The target was a bacterial DUF4440 domain-containing protein.

Target sequence: MNVGRWAYGVGGAAGAGGAGLFILISCAAPKLPLGDPQAEIAQMLAHSAANWNAGDLAAFMSDYARDSLTSYVTGGHVQYGWQPLYDHYQAAYFAPGKTRDSLTFEEVRVRPLTLDLALCTARFVLHHGGAVVASGPFTLLLQKRGDRWQILHDHTSSDPK

Starting binder sequence: MLSRRERRRVIRELRRLLRALERRLREAERRGAQDNPFEGLFLFDVISSNPDREEVDRAIDFIENELDSPATLRHLIRRARRRIRRLERQ

Predicted starting complex, target first:
Amino acid sequence: MNVGRWAYGVGGAAGAGGAGLFILISCAAPKLPLGDPQAEIAQMLAHSAANWNAGDLAAFMSDYARDSLTSYVTGGHVQYGWQPLYDHYQAAYFAPGKTRDSLTFEEVRVRPLTLDLALCTARFVLHHGGAVVASGPFTLLLQKRGDRWQILHDHTSSDPK
Amino acid sequence: MLSRRERRRVIRELRRLLRALERRLREAERRGAQDNPFEGLFLFDVISSNPDREEVDRAIDFIENELDSPATLRHLIRRARRRIRRLERQ
């Protein structure tokens, strides 16, 4: 059994005479969640996909700004309004008896623009029985409102079929 | 409210759109096409508005070349049929 060796090598590796090493370890700044748009938006997207997969449209749509000017682009057309987007997804994909392929997001990259605005590019991937059946890139403009990032604009394209 | 003449024109254009949707659904079902819920969102607005011929021509081009999602197609067909029935009863 080698559990004790891995668990307590710290004392030897830290060079027991390194009081400064302990100080350095104790001074480690909080990582990523605190004021880190990349981590915050990546986490928001992971929750968004999970909500879609769980069939929770209200939670999925809560990531979009609830605004008549919230916009989305698909197929060369710009559309406006949180409510029309919600109504479409509800009717076509979330009504009782409807099924959905599994959603994941990949290649999430975030570019902070201001303290409360960020640009995000990523890819959606839809899976059916483990196989990819649709995918494509998307671009989001997000605004932090309070402690939440919300989508102001969503431009989604599909990969060629 | 639309004039009688304009109502008849809108019904004709919506019927053109409906036929394209029905044809595309049959094609998508024959191929076993998979849904992509992130395409074709604008077609709800087209069906709910009073589209002119050019708007319907562009919508038909999109339907014939890009829209391959049976669940979206079924929903659009139901909305178009409902809208046409409402216009016919005015």

All structures and outcomes described here were computed rather than measured, and experiments might tell a different story.

The first round introduced A71L into the starting binder, which served as the template, and the variant ranked lower. Alanine in the binder's fourth helix had rested against target Y93, and leucine met the same ring without finding another partner. The extra bulk may have been awkward to accommodate, and the mutation was dropped.

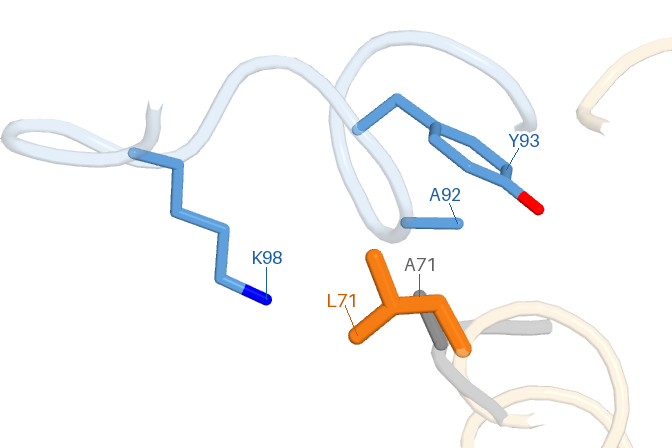
A71L is shown near target A92, Y93 and K98, with the old side chain in gray, the new one in orange and target residues in blue. Only one of the repeated predictions is pictured each time, with dashes for its possible hydrogen bonds; the text goes by what most predictions agree on, which may be fewer bonds.

With E39L, predicted binding was reduced. The glutamate, in the loop before the binder's second helix, had only grazed target T74 and S158, whereas leucine settled against S158. Elsewhere, binder S69 gained a hydrogen bond to target Y93, and binder L41 lost touch with target T74. These polar neighbors perhaps suited glutamate better, and it was retained.

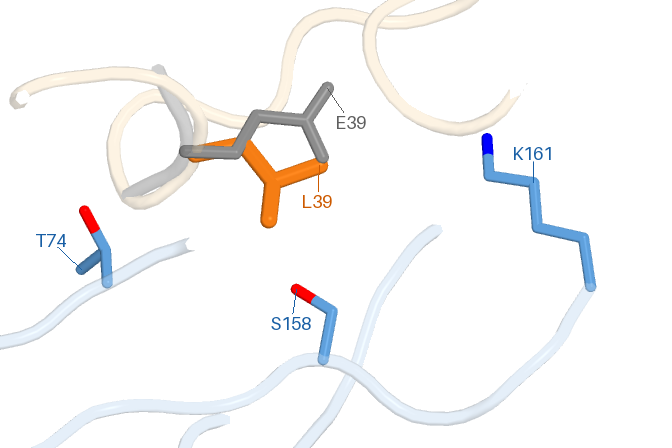
E39L is shown with target T74, S158 and K161.

P37I, in the same loop, was computed to be strongly unfavorable and was discarded. Proline had nestled among target W52, Y93 and L126, but the isoleucine variant could not be placed reliably on the target. Proline restricts the backbone while presenting a compact ring to aromatic neighbors, so hydrophobicity alone was probably no substitute.

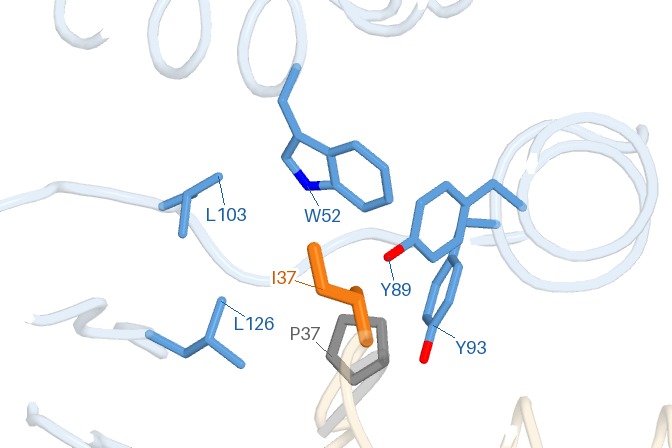
P37I is shown among target W52, Y89, Y93, L103 and L126.

The next round tested F42H in the second helix, and predicted binding was essentially unchanged. Like phenylalanine, histidine lay against target strand residues H77 and Q79, suggesting that either flat ring could serve. A backbone hydrogen bond to Q79 appeared, while the contact between binder L41 and target T74 disappeared. The template kept F42.

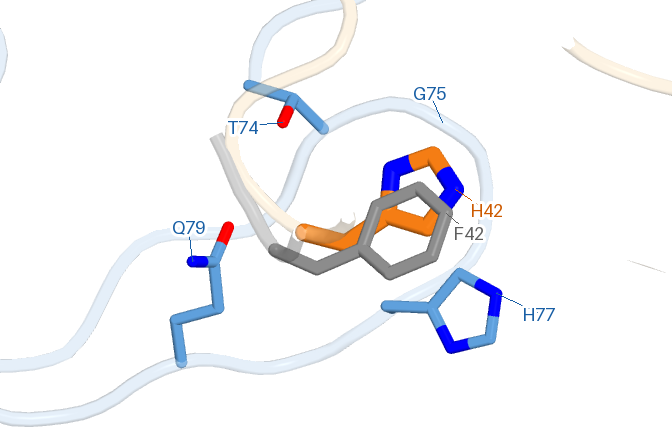
F42H is shown beside target T74, G75, H77 and Q79.

Q34E ranked about level with the template and was not adopted. At this loop position, glutamate preserved glutamine's contact with target V133 and also reached target H128, but it brought a negative charge close to target D101. The added contact and the repulsion may have offset each other.

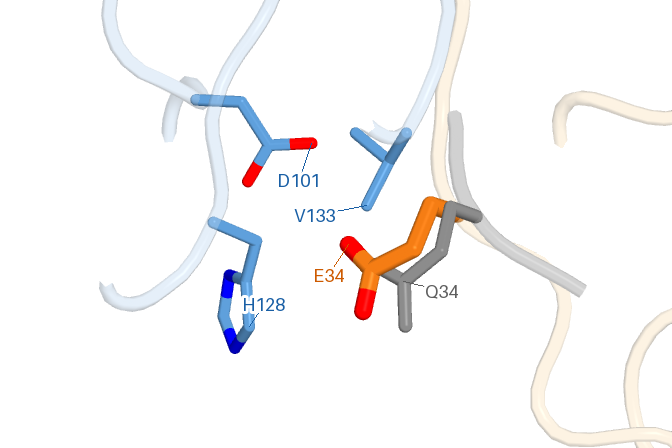
Q34E is shown with target D101, H128 and V133.

The T72I variant was predicted to bind far worse, so threonine stayed in the fourth helix. Its hydrogen bond to target Y93 had given way to simple packing by isoleucine, and binder L41 and H75 parted from target T74 and A92, respectively. The site appeared to prefer a small polar side chain to a larger, purely nonpolar one.

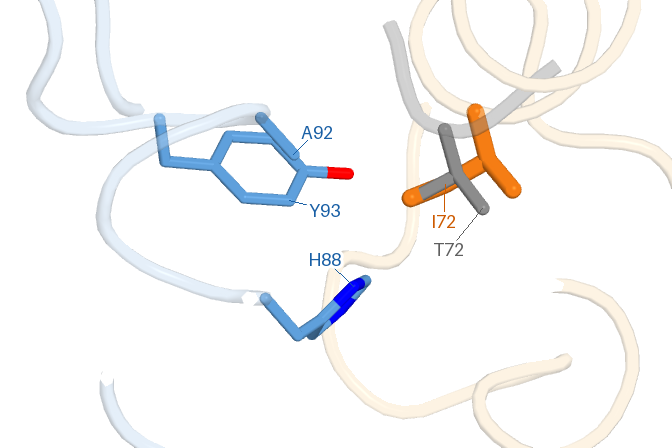
T72I is shown next to target H88, A92 and Y93.

F38D ranked far lower and was set aside. From the binder's loop, phenylalanine had reached into a pocket lined by target W52, Y89, L103, F124 and L126. With aspartate, no dependable binding arrangement emerged. A short carboxylate would presumably have left this hydrophobic space unfilled while paying heavily to shed its water.

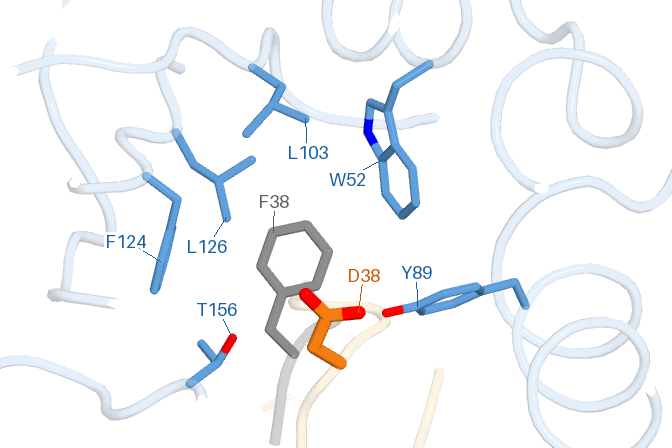
The F38D variant is laid onto the template's pose, with target W52, Y89, L103, F124, L126 and T156.

For N36M, predicted binding was sharply reduced. Asparagine in the loop had touched target F124 and A134 and hydrogen-bonded to S158, but methionine kept only F124. Binder L41, F42 and F62 also lost their packing against target T74, Q79 and G75, respectively, although binder S69 gained a hydrogen bond to target Y93 and binder A71 met target A92. The short amide likely helped align the wider interface, and it remained in the template.

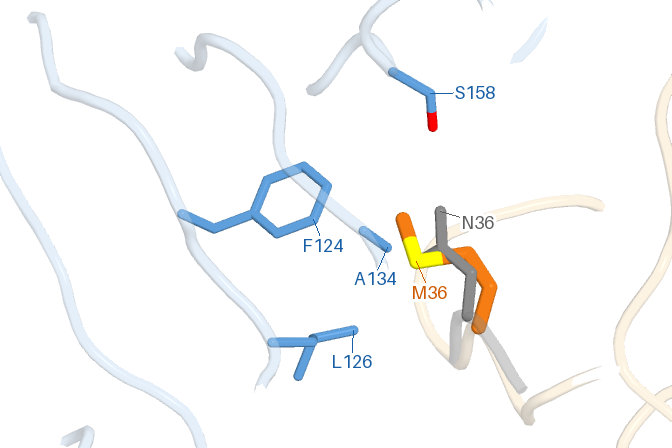
N36M is shown with target F124, L126, A134 and S158.

H75E was computed to be favorable, and this variant became the template. Glutamate in the fourth helix lay against target A91 and A92, just as histidine had, while binder L41 lost its contact with target H88. The contacts did not explain the improvement.

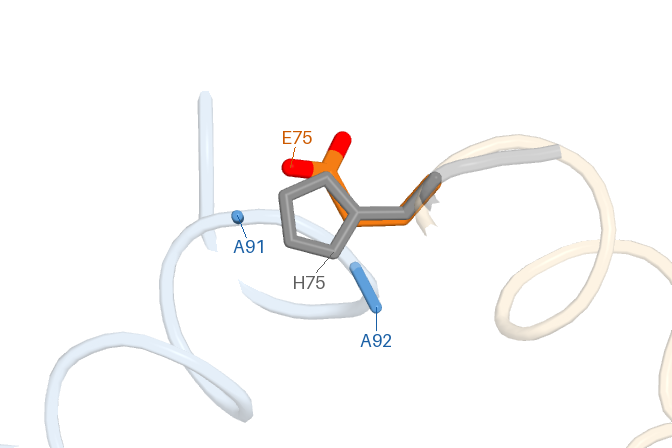
H75E is shown against target A91 and A92.

On that background, S48D ranked higher and was carried forward along with H75E. Neither serine nor aspartate at this second-helix position made a lasting contact with the target. Elsewhere, target K161 gained a backbone hydrogen bond with binder E66 and lost a salt bridge with binder D68. The benefit was presumably indirect, possibly through the binder's charge distribution.

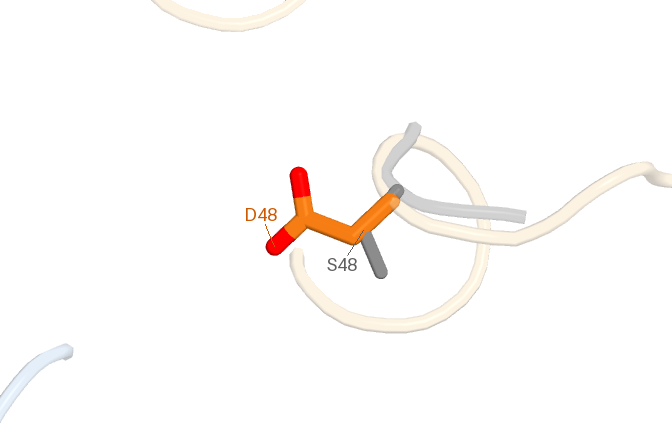
S48D is shown with no target residue close enough to be drawn.

T72E came next, and predicted binding was greatly reduced. Glutamate maintained the hydrogen bond that threonine had made to target Y93, leaned on that ring and added a hydrogen bond to target H88. Meanwhile, binder L41 exchanged target Y89 for H88, and binder D35 lost target Y93. Taken with T72I, this suggested that threonine's compact shape mattered and that hydrogen bonding alone was insufficient. The template was left as it stood.

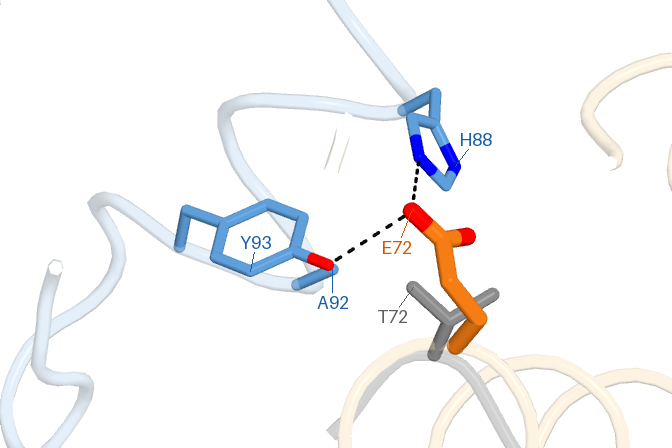
T72E is shown with target H88, A92 and Y93.

The A71F variant was predicted to bind worse and was not kept. Where alanine had touched only target Y93, phenylalanine extended to K98 and T99 as well. Binder D35 also gained a hydrogen bond to Y93, and binder F42 reached target G75. These additions did not account for the decline, but both leucine and phenylalanine had now ranked below alanine, pointing to a preference for a small residue.

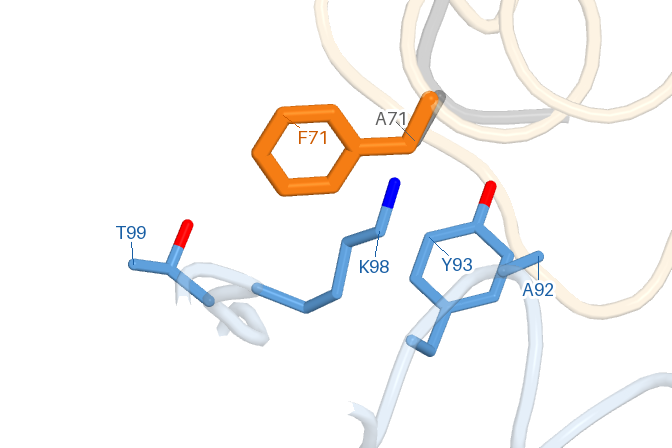
A71F is shown near target A92, Y93, K98 and T99.

D35G left predicted binding about the same, and the template retained aspartate. That side chain had rested on target Y93, whereas glycine made a backbone hydrogen bond to target D101. Nearby in the loop, binder G32 formed a backbone hydrogen bond to target H128, and binder A33 met target H128 and V133. Binder Q34 and F38 lost target V133 and L126, respectively. This stretch seemed able to trade one set of contacts for another.

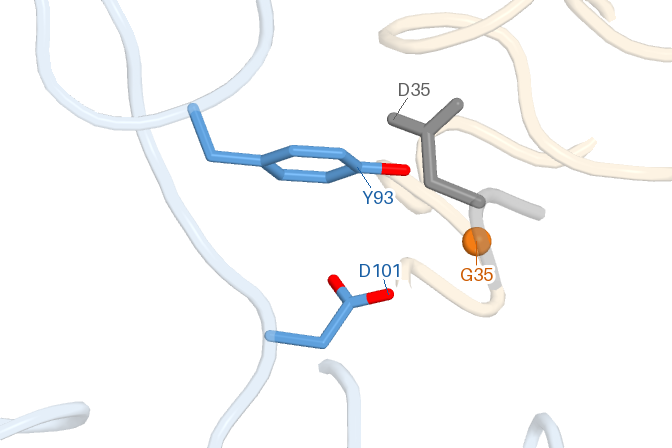
D35G is shown with target Y93 and D101.

D68I, in the loop leading into the fourth helix, was computed to be highly unfavorable and was rejected. Aspartate had lain against target K161, but isoleucine found no stable partner. K161 also lost its salt bridge with binder E39 and came close to the positive charge of binder R24. Binder D35 left target Y93 and approached the like charge of target D101, and binder F38 lost target L126, although binder Q34 gained a hydrogen bond to the backbone of target V133. Removing an acidic neighbor of the lysine may have upset charge pairing across the interface.

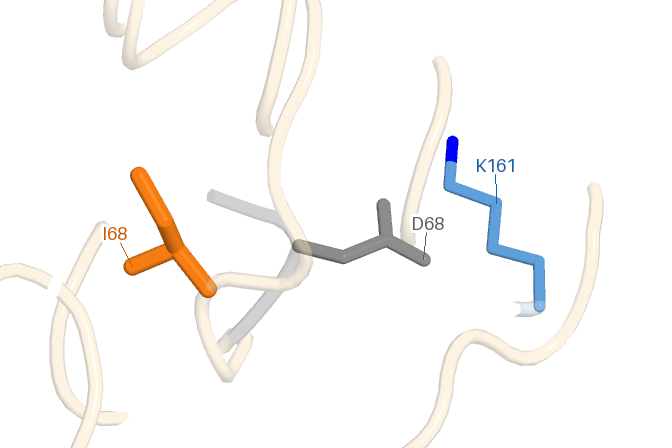
D68I is shown with target K161.

P37I was tried again, now on the template carrying S48D+H75E, and it ranked far lower. In place of proline's fit against target W52, Y93 and L126, there was once more no trustworthy placement of the binder. The acidic mutations had apparently not relaxed the need for proline, which was kept.

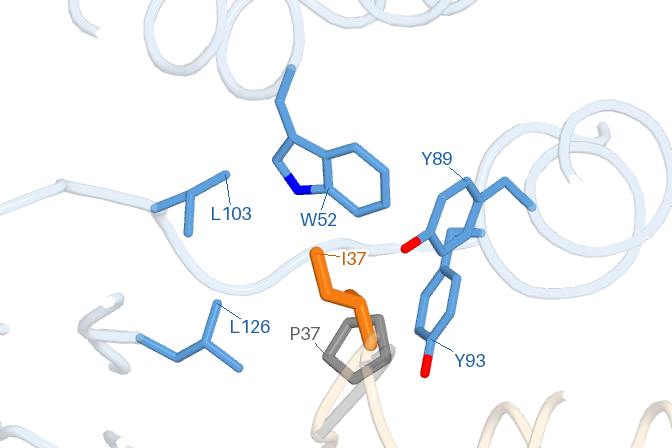
P37I is shown on the S48D+H75E background with target W52, Y89, Y93, L103 and L126.

The best design overall was S48D+H75E, which ranked far higher than the starting binder and had a confidently predicted interface.

Final binder sequence: MLSRRERRRVIRELRRLLRALERRLREAERRGAQDNPFEGLFLFDVIDSNPDREEVDRAIDFIENELDSPATLRELIRRARRRIRRLERQ

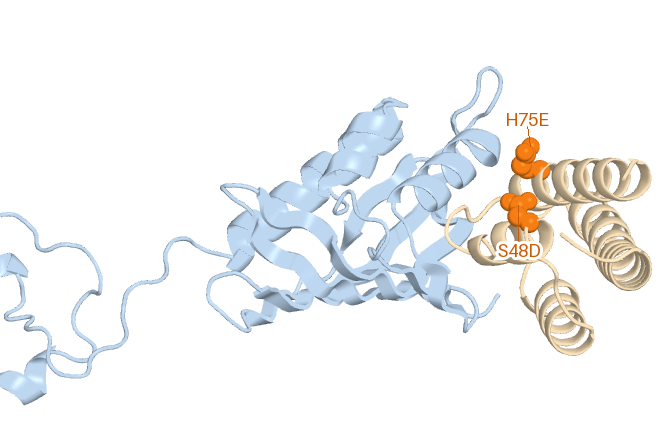
The whole final complex is shown with the target in pale blue, the binder in pale orange and the side chains changed by S48D+H75E as orange spheres.

For this target, the predictions favored a binder built around the loop segment N36, P37 and F38. It supplied a short amide to hydrogen-bond with target S158, a proline against target W52, Y93 and L126, and an aromatic ring for the adjoining hydrophobic pocket. Each replacement tried in this segment was heavily penalized. Binder L41, F42, F44 and D45 extended the interface along the second helix, although only F42 was varied. Histidine there was tolerated, as were glutamate at binder position 34 and glycine at 35.

Beside target Y93, the predictions preferred small binder residues, with alanine at 71 and a hydrogen-bonding threonine at 72. They also favored acidic side chains at binder positions 39 and 68, near target K161, and at 48 and 75, where the reason remained unclear. The changes to avoid were a charge in the hydrophobic pocket, loss of the loop proline, hydrophobic replacements for the polar residues facing target S158 and K161, and extra bulk beside target Y93, even when that bulk brought new contacts.